Shaping a minibinder against an HNH endonuclease motif protein

A tyrosine on a helix is the only aromatic residue in the site considered here, which also takes in the start of the chain and a loop between two strands. The target is an HNH endonuclease signature motif containing protein from Pseudonocardiaceae, or possibly one domain of it, and the binder is an 83-residue helical minibinder. All structures and binding outcomes are computed, with no experiment behind them.

Target sequence: MSQKTARALVYSRSAGVCERCGHQHATEWHHRKNRSQGGKWTAANGLHVCSQCHRWITEHPAKAATRGYVVRSWQSPLEVPVRLAWHGYVILDDIGGMTPALIDLGGAA

Starting binder sequence: SDAETARATAGDPPEVRALRAKIIKFMRENLTREVGLSPDDVEELIRKSNRIKDLERLQEFGRIIRRLVALGKADQRRRRAAQ

Predicted starting complex, target first:
Amino acid sequence: MSQKTARALVYSRSAGVCERCGHQHATEWHHRKNRSQGGKWTAANGLHVCSQCHRWITEHPAKAATRGYVVRSWQSPLEVPVRLAWHGYVILDDIGGMTPALIDLGGAA
Amino acid sequence: SDAETARATAGDPPEVRALRAKIIKFMRENLTREVGLSPDDVEELIRKSNRIKDLERLQEFGRIIRRLVALGKADQRRRRAAQ
């Protein structure tokens, strides 16, 4: 999937509003998994954020990882929940969608 | 391809298959022209749509695609108005 397609899907998903704070204009693309760690241009790996939230993610990597804004090298952006403004924790997909994150208690309960 | 879609979706309910066909036609007609997506990326999105077996989930995908095209058209209008 190309950079252009990934940007189009994520920018449509965000509607131009920062996906972390929910009230500032989104102006920056953030890779949840860094490209140096195998992160790709995909809708699940991208967040559309304001500059303030992008700086916060950079300055607080442990907290960012806990909230899913940072994805570790051994993890998949498709599997790691992320806390989005107005949506709570969600699982992102590669077609610009999201689903509520499920706590994995075996699913059968 | 149409043959790959037919194989991947052969067991789906008729209403799911009909909706997917409409969405695929819409994607092929609009995503490259209005959004600038490459043909390879459009075919990748089509392949992903074949994995969506639930009608409600497929309706959501259709809304995502329509929003993508609407934003592409709005962006084109802004660029032309600025010339």

Target residues are always marked as such, and all others belong to the binder. At the start, loop residue L37 rests on target T5. On helix 3, D41 hydrogen bonds to target S2 and T5, while E44 and K48 touch target M1. On helix 4, F61 meets target I95, L68 covers target A8 and L9, and R67 and L71 lie against target S12.

The first candidate is L68F, and with it the predicted affinity falls steeply. The leucine fits against target A8 and L9, whereas the phenylalanine variant cannot be placed reliably on the target. Both side chains are hydrophobic, so the likely trouble is shape: a rigid ring may not fit where two helices meet.

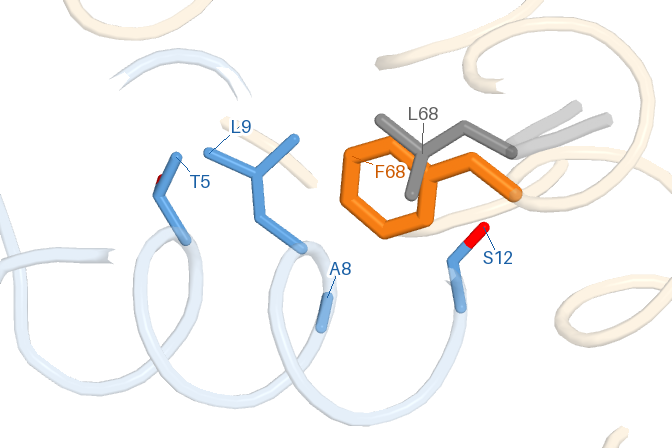
L68F beside target T5, A8, L9 and S12, with the old side chain gray, the new one orange and target residues blue. Throughout, dashed lines are the polar contacts of just the one model drawn; the text follows the consensus of the predictions, so the two can differ.

The candidate pairing L37F with F61Y is predicted to bind much more loosely than the starting design. The original residues touch target T5 and I95, respectively, and no dependable complex emerges once both are enlarged. The tyrosine also brings a hydroxyl toward a nonpolar contact, but the effects of the two changes cannot be separated here.

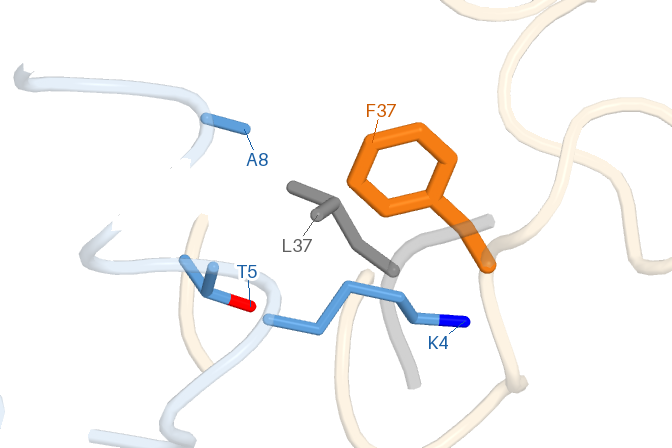
L37F with target K4, T5 and A8.

Swapped into the starting design, G72A greatly boosts predicted binding. Neither glycine nor alanine at this helix 4 position keeps a steady contact with the target. Elsewhere, however, L37 gains target K4, and L45 on helix 3 gains target L9 and I95. Alanine favors a helix much more than glycine does, so it may steady the fold that presents these side chains. G72A is carried forward.

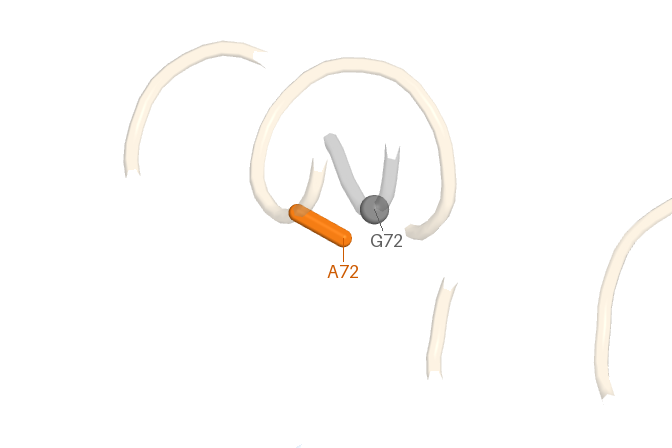
G72A, with no target residue near enough to be drawn.

The computed effect of L45F with F61Y is strongly unfavorable for binding. In the best design so far, L45 lies against target M1, L9 and I95, and F61 shares that isoleucine. The variant has no trustworthy bound position, perhaps because two larger side chains crowd the same hydrophobic patch.

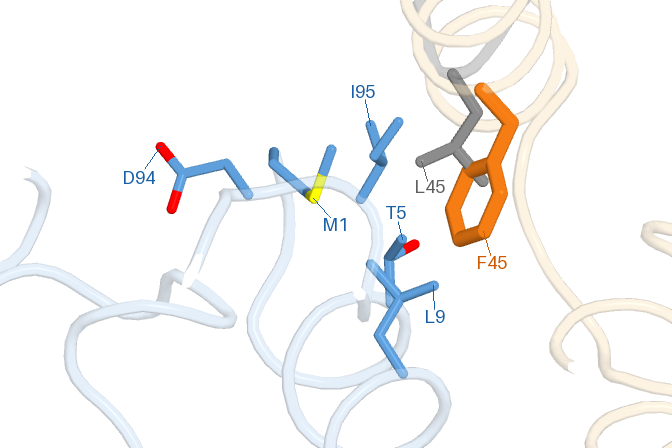
L45F overlaid on the earlier complex, near target M1, T5, L9 and I95.

With L45Q, S49A and L68F together, modelled engagement of the target wanes sharply. L45 had supplied nonpolar packing, S49 on helix 3 had only grazed target I95, and L68 had touched target A8, L9 and S12. No reliable complex remains. L68F, already harmful alone in the starting design, could be enough to explain this, so little is learned about the other two changes.

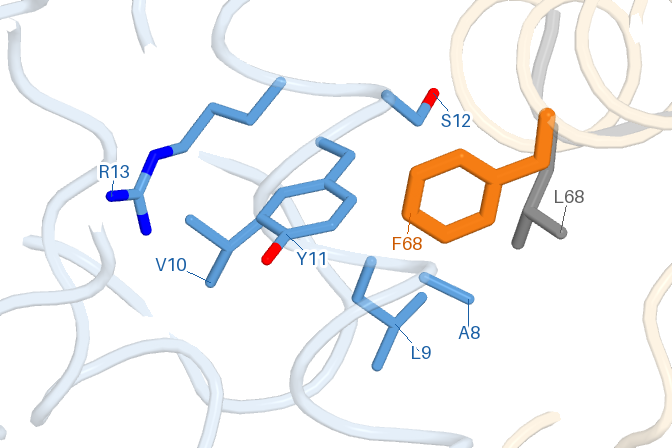
L68F overlaid on the earlier complex, along target residues A8 to R13.

The L37F variant, set against the best design so far, is predicted to be a much weaker binder. Leucine sits against target K4 and T5, and with phenylalanine there is no convincing docked arrangement. The ring appears hard to accommodate with the rest of the binder as it stands.

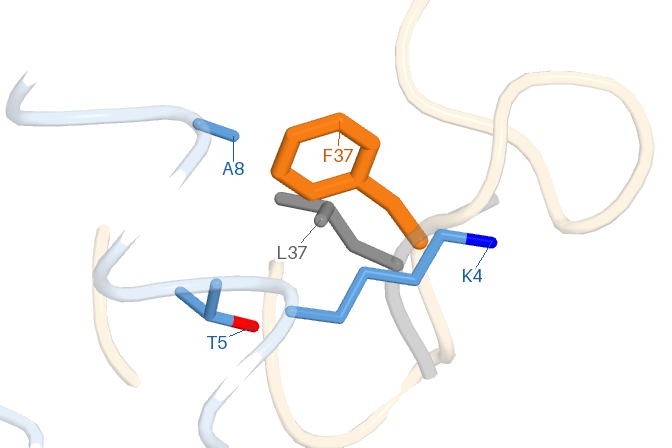
L37F overlaid on the earlier complex, beside target K4, T5 and A8.

With T5S and E60Q in the binder, predicted affinity rises. Binder position 5, on helix 1, has no lasting target contact before or after. On helix 4, E60 also had none, but Q60 hydrogen bonds to the backbone of target M98, in a strand. Meanwhile L68 loses its packing against target S12. Glutamine can donate a hydrogen bond where charged glutamate cannot, which is a plausible source of the gain, although neither change is tested alone. Both are kept.

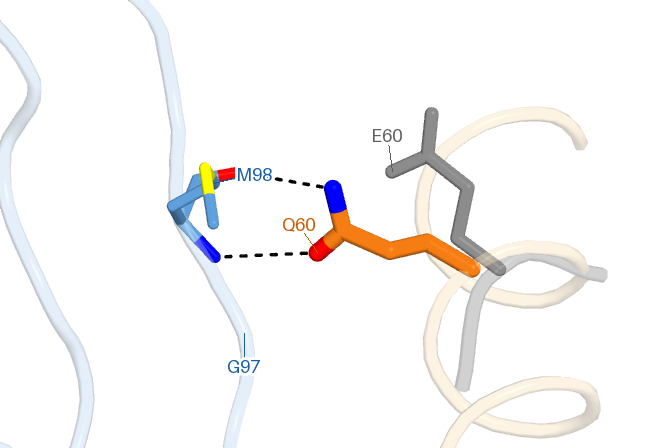
E60Q with target G97 and M98.

The candidate carrying L37S, L45M and R67L is expected to bind far more loosely than the best design so far. R67 had hydrogen bonded to the backbone of target S12 and lain against target S12 and A15, and leucine lacks its reach and polar tip. Serine removes most of the surface that L37 offered target K4 and T5, while methionine puts a more flexible chain beside target I95. Without a credible model of the complex, any of the three could be responsible.

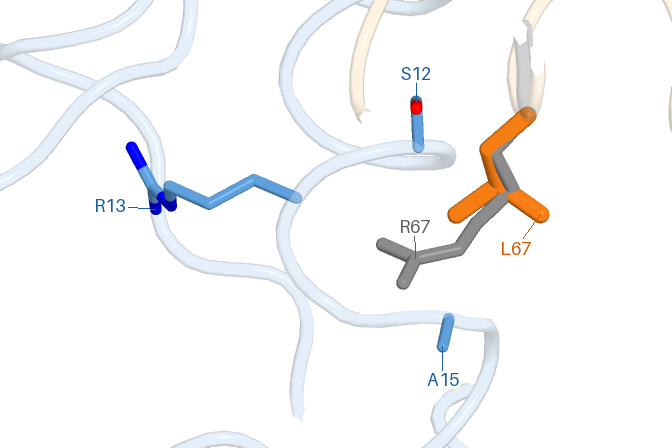
R67L overlaid on the earlier complex, near target S12, R13 and A15.

Introduced together, L37R, R57F and L68E severely impair predicted binding. The two leucines had covered target K4, T5, A8 and L9, and R57 on helix 4 had touched target T99. The variant finds no well-defined place on the target. A reasonable inference is that charge suits neither leucine site, since glutamate would face nonpolar target A8 and L9, and arginine would approach the positive target K4.

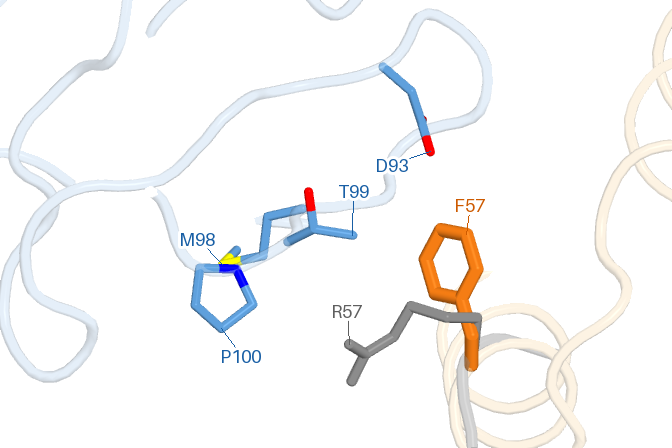
R57F overlaid on the earlier complex, with target D93, M98, T99 and P100.

L37Y with L45Q is computed to be highly unfavorable for binding. One change puts a bulky ring by target K4 and T5, and the other puts a polar amide among hydrophobic target M1, L9 and I95. Either might disrupt the packing that the leucines provided, but the bound structure is too uncertain to tell.

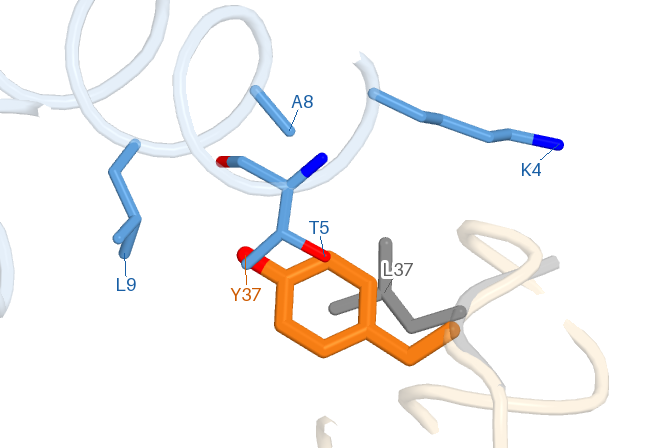
L37Y overlaid on the earlier complex, beside target K4, T5, A8 and L9.

With L37F, K48I and R57K, modelled engagement of the target intensifies. F37 touches target K4 and A8, where leucine touched target K4 and T5. K48 had rested on target M1 and I95, while the shorter I48 only brushes these and target T5 and L9. K57 exchanges the arginine's contact with target T99 for a salt bridge to target D93 and packing against target I95. Along helix 3, D41 loses its hydrogen bonds to target S2 and T5, E44 gains bonds to the side chain and backbone of target S2, and L45 leaves target L9.

Recall that L37F alone was strongly disfavored. The rearranged contacts suggest that the binder now sits a little differently, leaving room for the ring, though which accompanying or intervening change allows this is unknown. All three changes are carried forward.

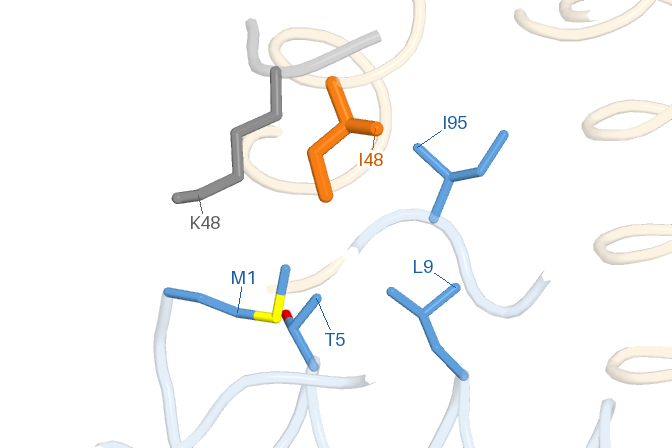
K48I with the two binders superimposed, near target M1, T5, L9 and I95.

Set against this new best design so far, the variant with K57L and D75N is a far weaker binder in prediction. Leucine cannot form the salt bridge to target D93. Farther along helix 4, D75 had touched and hydrogen bonded to target Y11, and neutral asparagine may accept that bond less well. No reliable complex is found, so the two possible losses cannot be weighed.

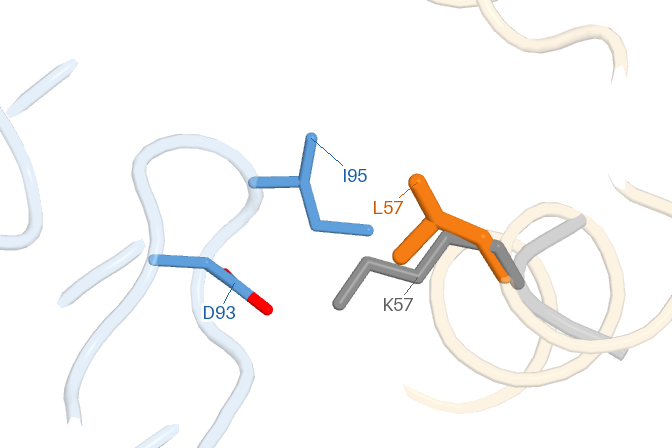
K57L overlaid on the earlier complex, with target D93 and I95.

With L71I, predicted affinity falls. Leucine spans target Y11 and A15, whereas isoleucine keeps only the tyrosine, and a new contact between E44 and target M1 does not compensate. The two side chains are the same size, but isoleucine branches nearer the backbone, which probably leaves it poorly shaped to cover both partners.

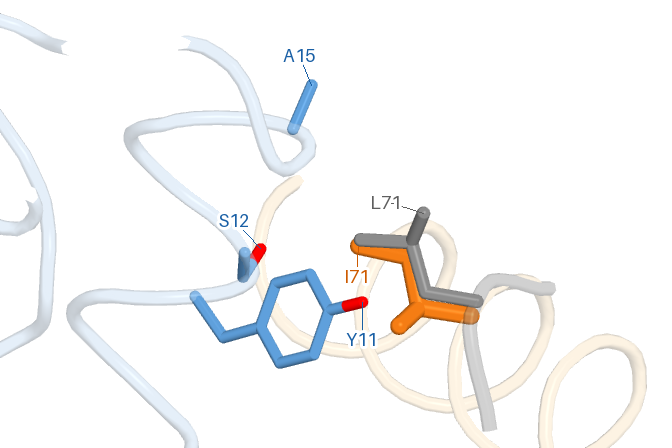
L71I with target Y11, S12 and A15.

The candidate combining Q60Y and D75I is expected to bind much more loosely than the best design so far. Q60 by now only skims target D93, I95, G97 and M98, and the tyrosine settles against target G97. I75 loses the aspartate's hydrogen bond to target Y11 and hardly reaches that residue. L45 gains target T5, but the salt bridge from K57 to target D93 disappears, as does the contact of I64 with target I95. The ring may push helix 4 away from the target strands while the isoleucine loosens its other end.

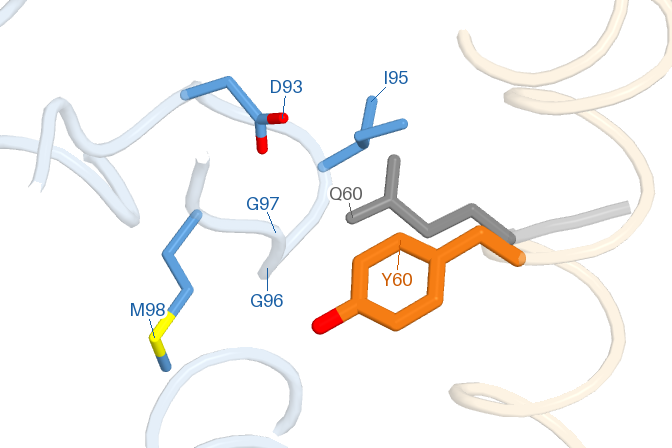
Q60Y among target D93, I95, G96, G97 and M98.

Placed in the best design so far, E44Y and R78M greatly impair predicted binding. E44 had hydrogen bonded to target T5 and to both the backbone and side chain of target S2, while R78 on helix 4 made only glancing contact with target Y11. The variant cannot be docked with confidence. Losing the carboxylate seems the likelier cause, since a tyrosine could hardly reproduce that network, but the change is not isolated.

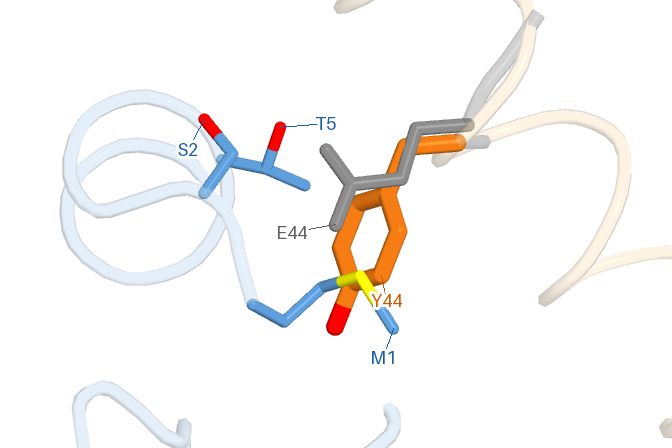
E44Y with target M1, S2 and T5.

The combination of K57Y, I64M and R67Q has a strongly unfavorable computed effect on binding. Y57 still touches target I95 but offers target D93 a neutral hydrogen bond in place of a salt bridge. On helix 4, M64 keeps target G96 and its backbone hydrogen bond to target S12, but trades target I95 for packing against target S12 and R13. Q67 preserves the bond to the backbone of target S12, while E44 gains target M1 and L45 gains target T5. The lost charge pair and reduced cover of target I95 may matter, although the contacts do not fully explain so large a drop.

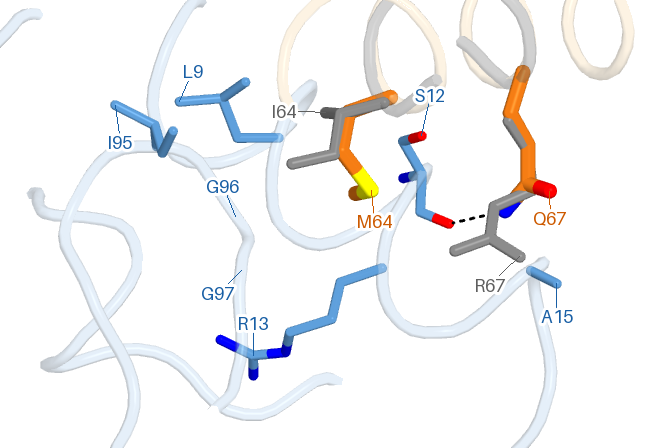
I64M and R67Q, with target residues including S12, R13, A15, I95 and G96.

The best design overall carries the binder changes T5S, L37F, K48I, R57K, E60Q and G72A. It is predicted to bind far better than the start, and its interface is modelled with confidence.

Final binder sequence: SDAESARATAGDPPEVRALRAKIIKFMRENLTREVGFSPDDVEELIRISNRIKDLEKLQQFGRIIRRLVALAKADQRRRRAAQ

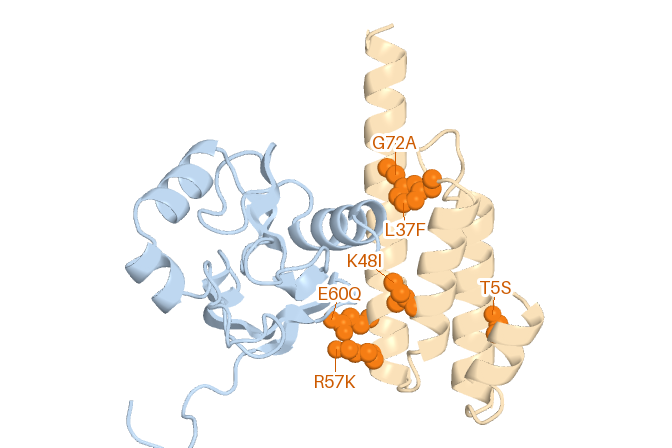
The whole final complex, with the target pale blue, the binder pale orange and side chains that differ from the start as orange spheres.

For this target, the predictions favor a closely fitted hydrophobic center. Loop residue I52 joins F61 and I64 around target I95, L68 rests on target A8, and L71 spans target Y11 and A15. Leucine is preferred to phenylalanine at 68 and to isoleucine at 71. Next to this surface, alanine does much better than glycine at 72 despite having no steady target contact.

Around that center, the predictions favor matched polar partners: lysine at 57 for target D93, aspartate at 41 for target K4, glutamate at 44 for target S2 and T5, aspartate at 75 for target Y11, and a hydrogen bond donor at 67 for the backbone of target S12. These preferences rest on modelled contacts and grouped changes, so they are less certain. The same caution applies to avoiding polar or aromatic residues at 45, tyrosine at 60 or 61, and charge at 37 or 68. Phenylalanine at 37 is disfavored as a lone change, and succeeds only in the design that also carries I48 and K57.